# Changing a nanobody against Opitutaceae thioredoxin

The target is thioredoxin from Opitutaceae.

Target sequence: MESTSSLVSHATVADFASVALDASADRLVLVDFWAGWCGPCKAMSPVLDEIASTHPDTVKVVKVDVDSEQKLALDHGIRALPTLLLIKDRAVVKQLVGLQSAAAISEAVAAA

Starting nanobody, numbered sequentially along its chain: EVQLVESGGGLVQAGGSLRLSCVASGISIGDSILAWYRQPPGNERDWVATIMKKMILYADSVKGRFTVSRDNAKNTLYLQMNSLEPEDTATYYCWDNDRQIWGQGTLVTVSS

Modelled complex:
């Protein structure tokens, strides 16, 4: 039950630069904008958990709860959930909007 | 069959107001993430606004002039457009995030 929380970093407006942008120098950072009431977000969560656990040296998953972090959502132009930002070297290199399959996310990760 | 049907478009003078409706059939739009997009003549479809459970997001160009709401009993999404400008001329579409369904669109023309 706690597996999703224990495998995934959570960010706030205060620490986003550190946990996502700075970290993106070392690993591809997948930033998942989500909410607890969002059905498609819940469906995508185990896919992200598996990617994080399978590629811990090359991929980091960071989650942003849009209910708690409305400013981060607004600043990144989040207008649908889930939205996944792929960040490398402090830049967003890809945005995936809506529910994504494991194959679609893996393809985007490989291309980044 | 699942459908979203927009209505309420038309010709209006600059400074005027219109209210658009998007009626869903075959699904309940209850706690879904819902959005309005618009396509100006000869241009790409642009995001206008998204309504979520705890927040409503607006494009900068419409903030303060447009208001999104929904009536779950009528299965209807609304867009109240005030202080209309010629640049608001477009076909307006509603969109349901969870089901990824588009409406057919309703044309709004704002004359100067």
């Amino acid at each position: 039950m706690e597996s999703t929380s224990s495998l995934v970093s959570h960010a706030t407006v205060a620490d986003f630069a550190s946990v996502a942008l700075d970290a993106s120098a070392d690993r591809l950072v997948l930033v998942d904008f989500w909410a607890g009431w969002c059905g498609p977000c819940k469906a995508m969560s185990p896919v992200l958990d598996e990617i994080a656990s399978t590629h811990p040296d090359t991929v980091k998953v960071v989650k942003v709860d849009v209910d708690s972090e409305q400013k981060l959502a607004l600043d990144h132009g989040i207008r649908a959930l889930p939205t996944l930002l792929l960040i490398k070297d402090r830049a967003v290199v890809k945005q995936l909007v809506g529910l994504q399959s494991a194959a679609a996310i893996s393809e985007a990760v490989a291309a980044a | 069959e699942v459908q979203l049907v927009e209505s309420g478009g038309g010709l209006v003078q600059a400074g005027g107001s219109l209210r658009l409706s998007c009626v869903a059939s075959g699904i309940s739009i209850g706690d879904s993430i819902l959005a309005w997009y618009r396509q100006p003549p000869g241009n790409e479809r642009d995001w206008v606004a998204t309504i979520m459970k705890k927040m409503i997001l607006y494009a900068d160009s419409v903030k303060g002039r447009f208001t999104v709401s929904r009536d779950n009993a009528k299965n209807t999404l609304y867009l109240q457009m005030n202080s209309l400008e010629p640049e608001d001329t477009a076909t307006y579409y509603c969109w349901d995030n969870d089901r990824q369904i588009w409406g057919q669109g309703t044309l709004v023309t704002v004359s100067s």

All structures and binding effects here are computed, not measured, and may be mistaken.

## Round 1

The starting design, our first baseline, has no reliable pose, so the contacts of its CDR2 residues T50 and L57 are unknown. Is T50->E + L57->I a predicted gain or loss for binding?

Result: Seemingly a loss. The variant also lacks a reliable pose, leaving no contacts to explain why. The starting design remains the baseline.

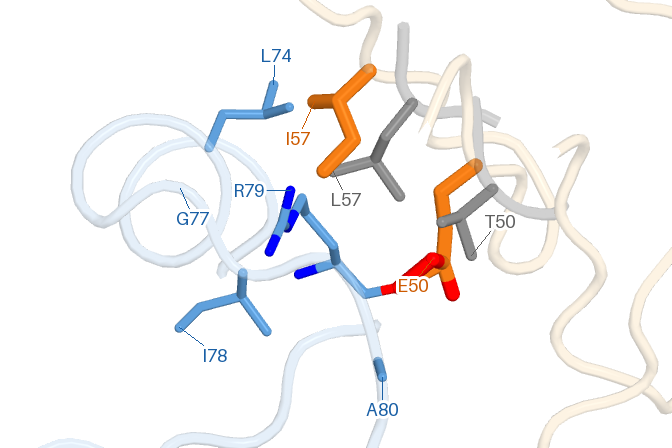
T50->E + L57->I near target L74, G77 and R79, with old side chains gray, new ones orange and target residues blue. Throughout, dashed lines are the polar contacts of just the one model drawn; the text counts only contacts that most of the models share.

## Round 2

Binder I33 in CDR1 and K53, M55 and L57 in CDR2 have no known contacts. How does I33->A + K53->R + M55->Y + L57->M affect affinity?

Result: Predicted affinity increases, and a credible pose emerges. A33 and R53 rest against target W37, and M57 against target L74 and G77. Y55 lies along target A73, L74 and I78, hydrogen bonding to the backbone of A73 and I78. Covering these largely nonpolar surfaces probably helps, though no single change can take the credit. All four enter the baseline.

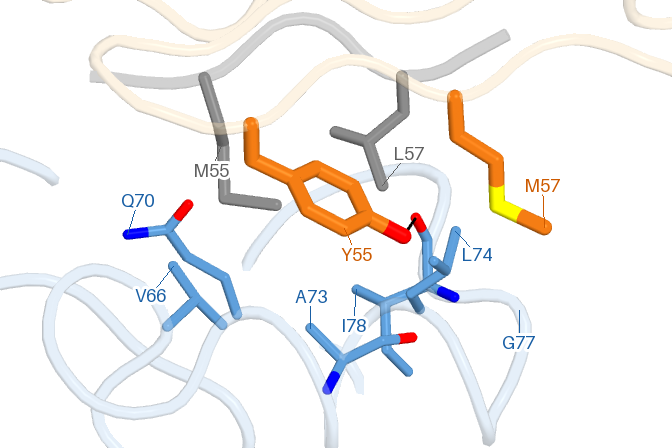
M55->Y + L57->M among target A73, L74, G77 and I78.

## Round 3

Binder Y55 holds target A73, L74 and I78, while M57 covers target L74 and G77. Would Y55->T + M57->L help or hurt the interaction?

Result: Hurt, by prediction. The pose becomes uncertain. Threonine may be too short to replace the aromatic ring, but the return to leucine could also matter. Neither change is kept.

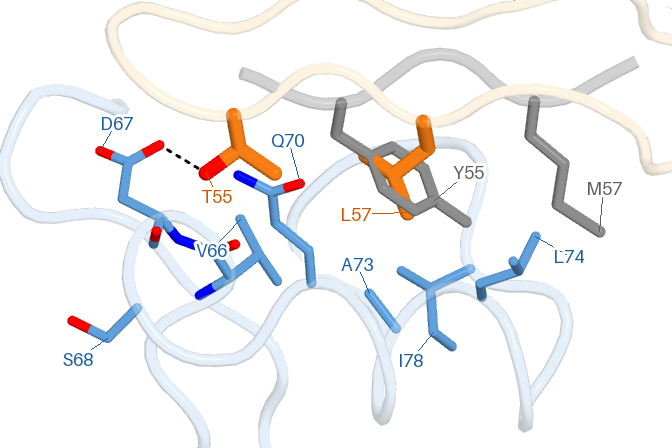
Y55->T + M57->L beside target V66, Q70, A73, L74 and I78.

## Round 4

Binder I56, in CDR2, makes no lasting contact with the target. Does I56->T come out as a gain or a loss?

Result: A predicted gain. T56 only grazes target L74, but its neighbors shift: M57 adds contact with target I78 and R79, while Y55 gives up its hydrogen bond to target A73 and its packing against I78. A smaller, more polar residue may let the loop settle more comfortably. T56 joins the baseline.

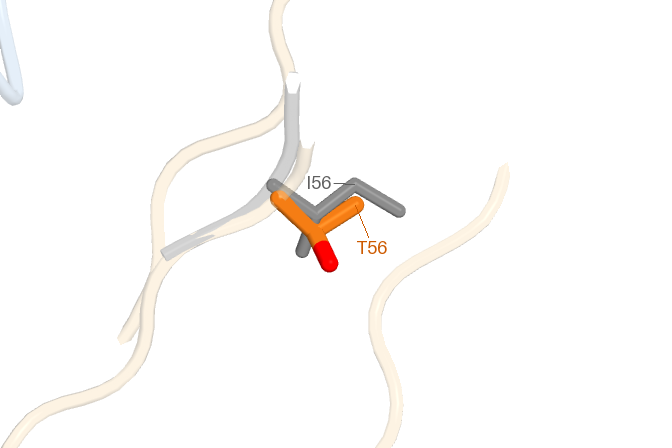
I56->T, with no target residue near enough to draw.

## Round 5

Binder D31 in CDR1 brushes target W37, and D98 in CDR3 brushes target W37, C38, G39 and P40. What does D31->N + D98->N do to affinity?

Result: Computed affinity rises. N31 settles against target W37, N98 hydrogen bonds to that residue's backbone and meets target P40, and binder W95 gains contact with target A80. Unlike charged aspartate, asparagine can donate a side-chain hydrogen bond and is easier to withdraw from water, which may explain the benefit. Both changes carry forward.

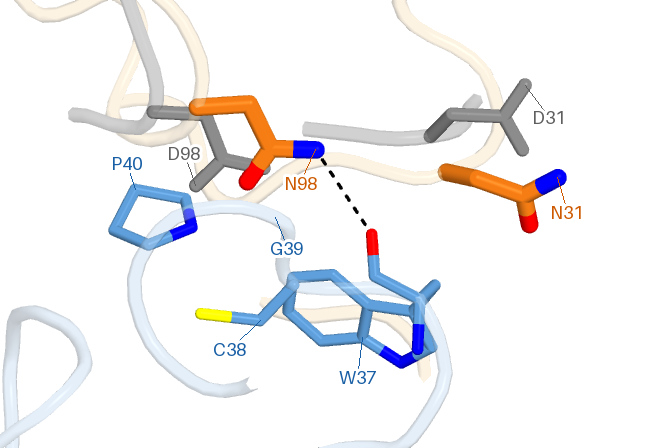
D31->N + D98->N around target W37, C38, G39 and P40.

## Round 6

In the binder's CDR3, N97 touches target L81 and hydrogen bonds to its backbone, while N98 bonds to target W37 and touches P40. Is N97->Q + N98->D likely to help or hurt?

Result: It is predicted to hurt. Q97 keeps the backbone bond but leans on target A80, which binder W95 no longer packs against. D98 keeps target P40 and loses the bond to W37. The missing donor or the longer glutamine could be responsible. The baseline stands.

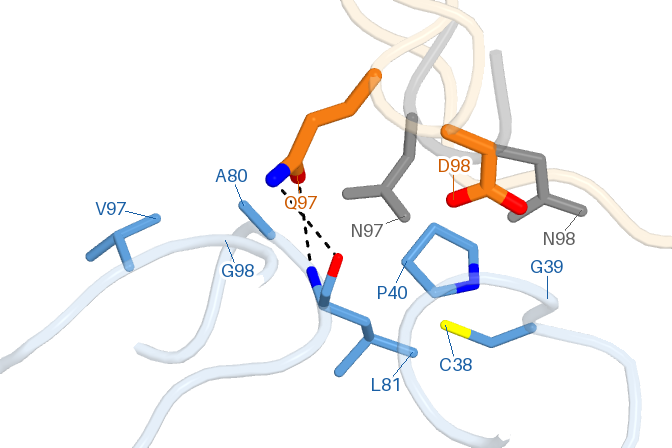
N97->Q + N98->D near target P40, A80 and L81.

## Round 7

Binder T56 makes only glancing contact with target L74. Should T56->L count as a gain or a loss for binding?

Result: A large predicted loss. L56 is just as peripheral, yet binder K54 loses contact with target Q70. Y55 regains its bond to target A73 and its packing against I78, as it had with isoleucine at 56. Both larger hydrophobic residues may therefore encourage a less favorable loop arrangement. T56 stays.

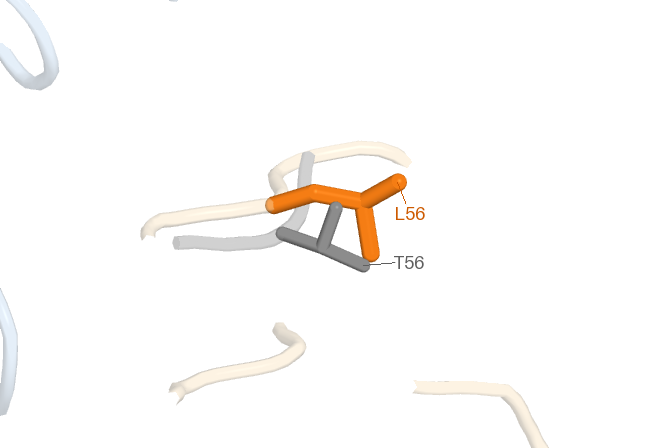
T56->L, with no target residue within drawing range.

## Round 8

In CDR2, T50 touches target R79 and bonds to its backbone, and M52 meets target W37, R79, A80 and L81. K54 lies against target D67 and Q70, and T56 skims target L74. How does affinity respond to T50->Y + M52->I + K54->Y + T56->W?

Result: Modelled affinity falls sharply, and no dependable pose remains. Three new aromatic side chains may overcrowd the loop, though the individual effects cannot be separated. All four changes are dropped.

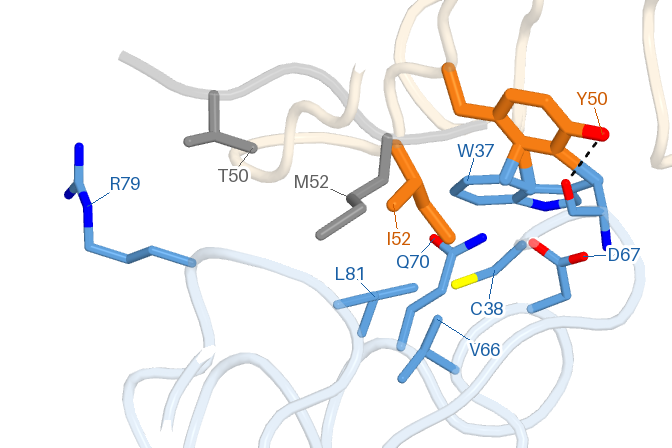
T50->Y + M52->I with target W37, R79 and L81.

## Round 9

Binder Y55 sits among target V66, Q70, A73 and L74 and bonds to the I78 backbone. Binder N98 bonds to target W37 and touches P40. Would Y55->M + N98->W help or hurt?

Result: Hurt badly, the prediction says. The binder can no longer be placed with confidence. Both replaced residues make backbone hydrogen bonds that the substitutes may be unable to reproduce. The baseline is unchanged.

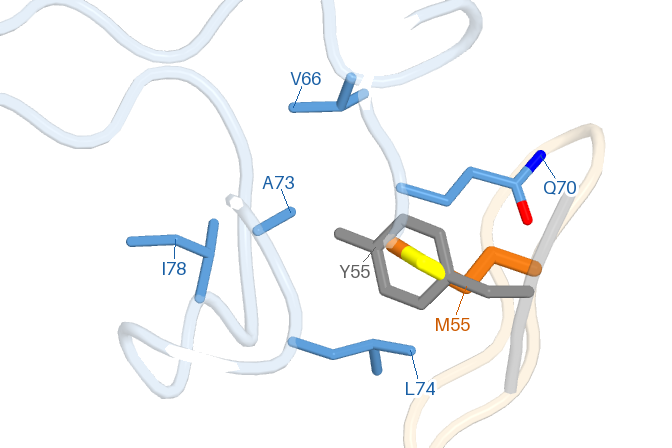
Y55->M among target V66, Q70, A73, L74 and I78.

## Round 10

Binder M57 lies across target L74, G77 and R79. Is M57->I a gain or a loss?

Result: Seemingly a gain in predicted binding. I57 touches the same residues, while binder N31 loses its packing against target W37, so the contacts do not explain the improvement. Perhaps the stiffer, branched isoleucine gives up less freedom on binding than methionine. I57 becomes part of the baseline.

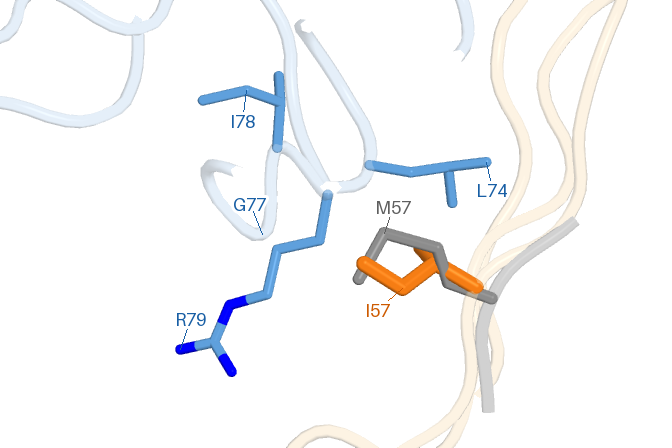
M57->I beside target L74, G77, I78 and R79.

## Round 11

Binder Y55 still contacts target V66, Q70, A73 and L74 and bonds to the I78 backbone. What is the effect of Y55->Q on affinity?

Result: Predicted affinity drops steeply, and the pose becomes unreliable. This single change shows that the tyrosine itself matters. Glutamine can form hydrogen bonds, but presumably cannot replace a broad ring lying against the target helix. Y55 is retained.

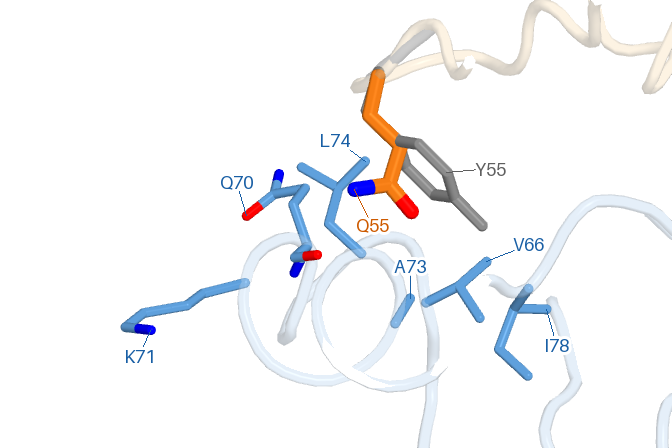
Y55->Q laid onto the baseline's pose, near target V66, Q70, L74 and I78.

## Round 12

Binder A33, in CDR1, sits against target W37. Does A33->I, which restores the starting residue, help or hurt?

Result: It is expected to hurt greatly. I33 reaches both W37 and L81 of the target, but binder M52 trades target L81 for I78, and Y55 loses target V66. The extra bulk seems to displace its neighbors, so a residue can gain contact while the design suffers. A33 stays.

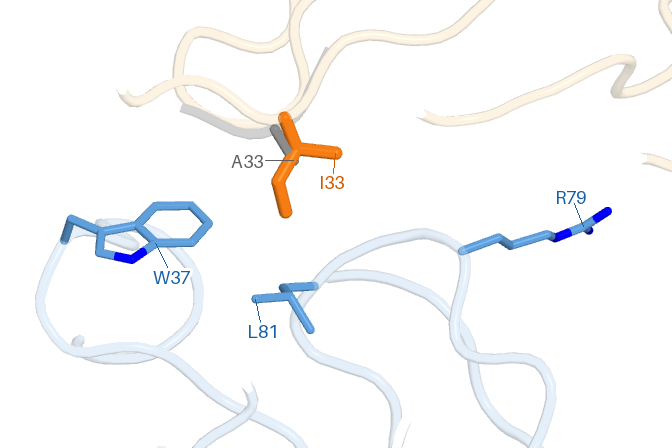
A33->I next to target W37, R79 and L81.

## Round 13

Binder S32 grazes target W37, M52 meets target R79, A80 and L81, and I57 covers target L74, G77 and R79. N97 touches and bonds to target L81. Is S32->I + M52->I + I57->W + N97->T a gain or a loss?

Result: A heavy predicted loss, with no trustworthy pose. Tryptophan may be too large at 57, or threonine too short for the backbone bond at 97, but the other changes could contribute. None is adopted.

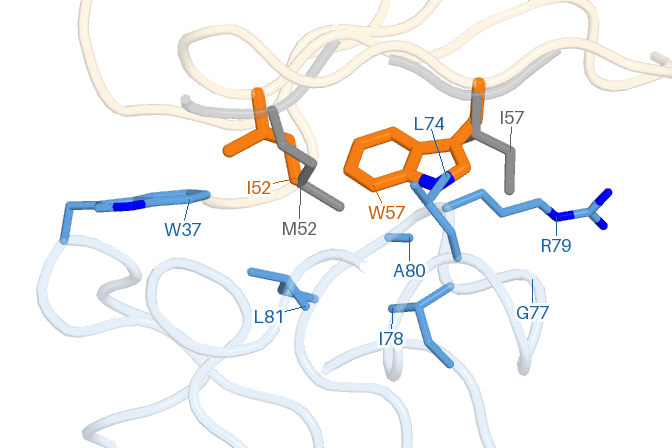
I57->W + M52->I overlaid on the baseline's pose, with target W37, L74, R79 and L81.

## Round 14

Neither binder G30 in CDR1 nor Q100 in CDR3 touches the target consistently. How does G30->R + Q100->D alter affinity?

Result: Computed affinity increases. R30 and D100 make no steady contact either, so the interface offers no direct explanation. An effect on loop shape or charge distribution is possible. The pair enters the baseline.

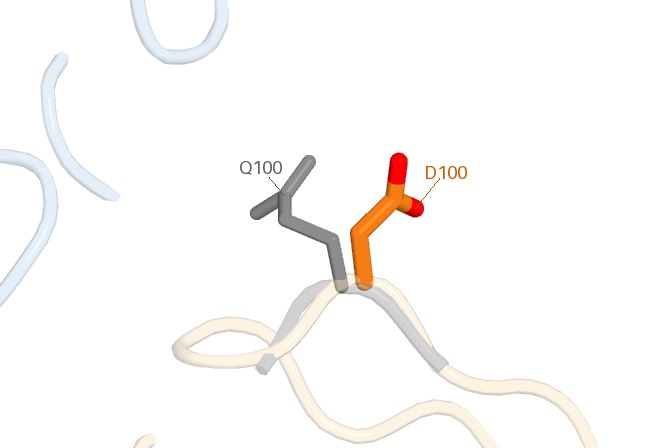
Q100->D, with no target residue close enough to show.

## Round 15

Binder S32 lightly touches target W37, while Y55 rests on the target helix around A73 and bonds to target I78. Would S32->G + Y55->K help or hurt?

Result: Hurt severely, as modelled, leaving the pose unresolved. Lysine lacks tyrosine's flat ring and brings charge to a largely nonpolar patch, a plausible cause. Glycine may also loosen CDR1. The baseline holds.

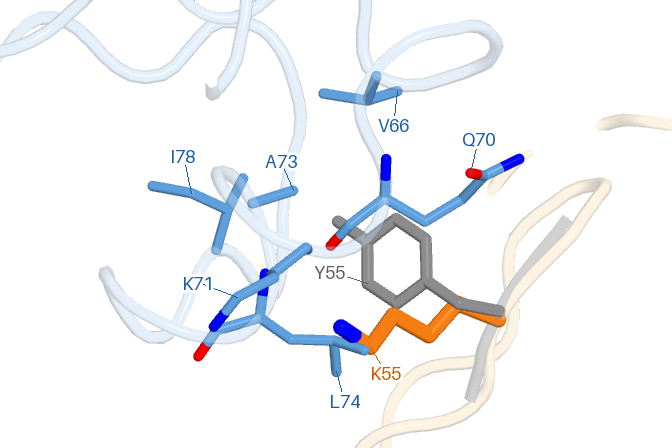
Y55->K placed on the baseline's pose, beside target V66, Q70, A73 and L74.

## Round 16

In this baseline, N31 again rests on target W37, and M52 spans target R79 to L81. Binder Y55 and N97 bond to the target backbone at I78 and L81, respectively. Does N31->S + M52->N + Y55->N + N97->T bring a gain or a loss?

Result: A large loss in predicted binding, with no convincing pose. Every change shortens a contacting side chain, probably weakening several parts of the interface at once. All are discarded.

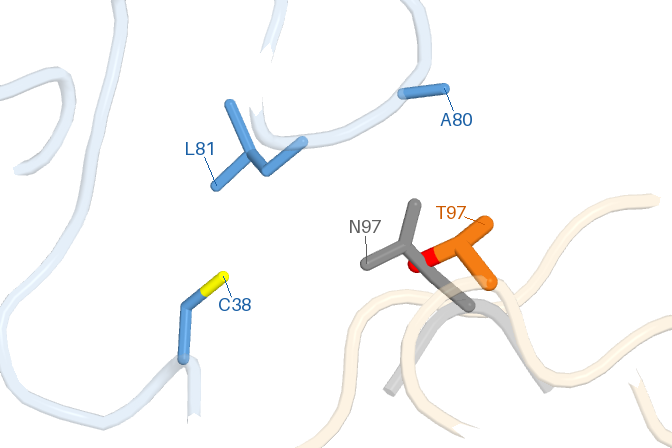
N97->T superimposed on the baseline's pose, near target C38, A80 and L81.

## Round 17

Binder Y55 occupies the patch formed by target V66, Q70, A73 and L74, bonding to target I78. What happens to affinity with Y55->R?

Result: Predicted affinity decreases greatly, and the binder has no clear placement. Arginine is long and donates hydrogen bonds, so those properties alone appear insufficient without a neutral aromatic ring. The baseline keeps Y55.

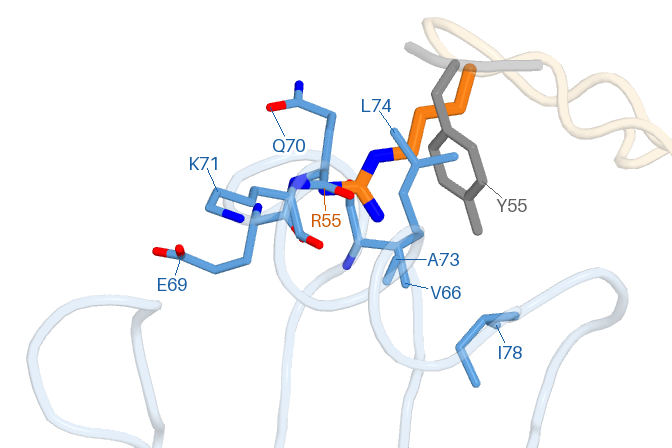
Y55->R laid onto the baseline's pose, among target V66, Q70, A73, L74 and I78.

## Round 18

Binder N31, R53 and N98 all touch target W37, with N98 bonding to its backbone. R53 also forms a salt bridge with target D67, and Y55 holds the target helix and I78. Would N31->G + R53->L + Y55->R + N98->I help or hurt?

Result: It is predicted to hurt substantially, and no firm pose survives. Y55->R is already damaging alone, and removing the salt bridge and hydrogen-bonding partners may add to the cost. The baseline stays.

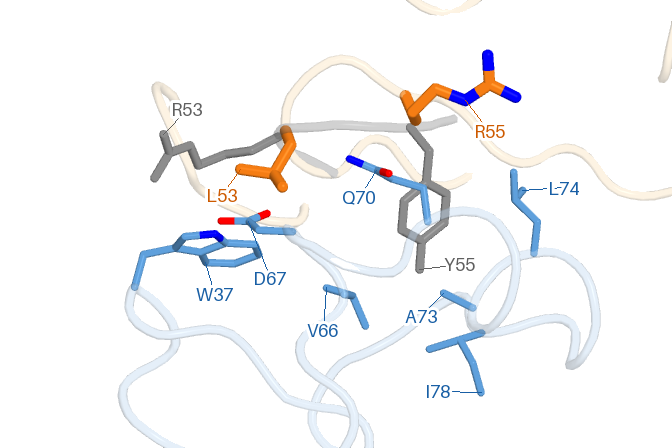
Y55->R + R53->L overlaid on the baseline's pose, with target W37, D67, Q70 and L74.

## The best design and what the target favors

The best design comes from round 14. It has a confidently modelled interface and is predicted to bind far better than the start. It carries G30->R + D31->N + I33->A + K53->R + M55->Y + I56->T + L57->I + D98->N + Q100->D.

Final sequence: EVQLVESGGGLVQAGGSLRLSCVASGISIRNSALAWYRQPPGNERDWVATIMRKYTIYADSVKGRFTVSRDNAKNTLYLQMNSLEPEDTATYYCWDNNRDIWGQGTLVTVSS

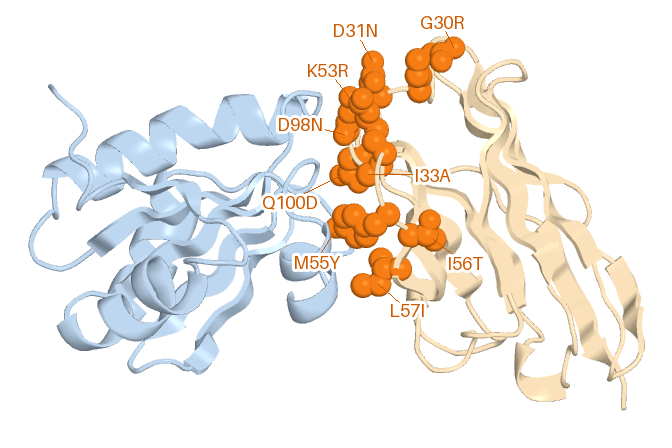
The whole final complex, with the target pale blue, the binder pale orange and side chains that differ from the start as orange spheres.

The predictions most clearly favor tyrosine at binder position 55, packing against target V66, Q70, A73 and L74 and bonding to the I78 backbone. Beside it on the binder, they prefer small, polar threonine at 56 and isoleucine over methionine at 57.

Around target W37, they favor a small alanine at binder position 33. They also favor neutral asparagines at 31 and 98 and an arginine at 53 that reaches target D67, although these are supported only by combined changes, as is the noncontacting binder pair R30 and D100.

Along the target loop from R79 to L81, binder T50 and N97 supply backbone hydrogen bonds, while framework W47, M52 and W95 supply nonpolar packing. Binder K54 rests against target D67 and Q70. None of these is tested alone, but the modelled contacts argue for preserving their chemistry.

The predictions disfavor replacing binder Y55, adding hydrophobic bulk at 33 or 56, and changing several established contacts at once, especially those that hydrogen bond to the target's backbone.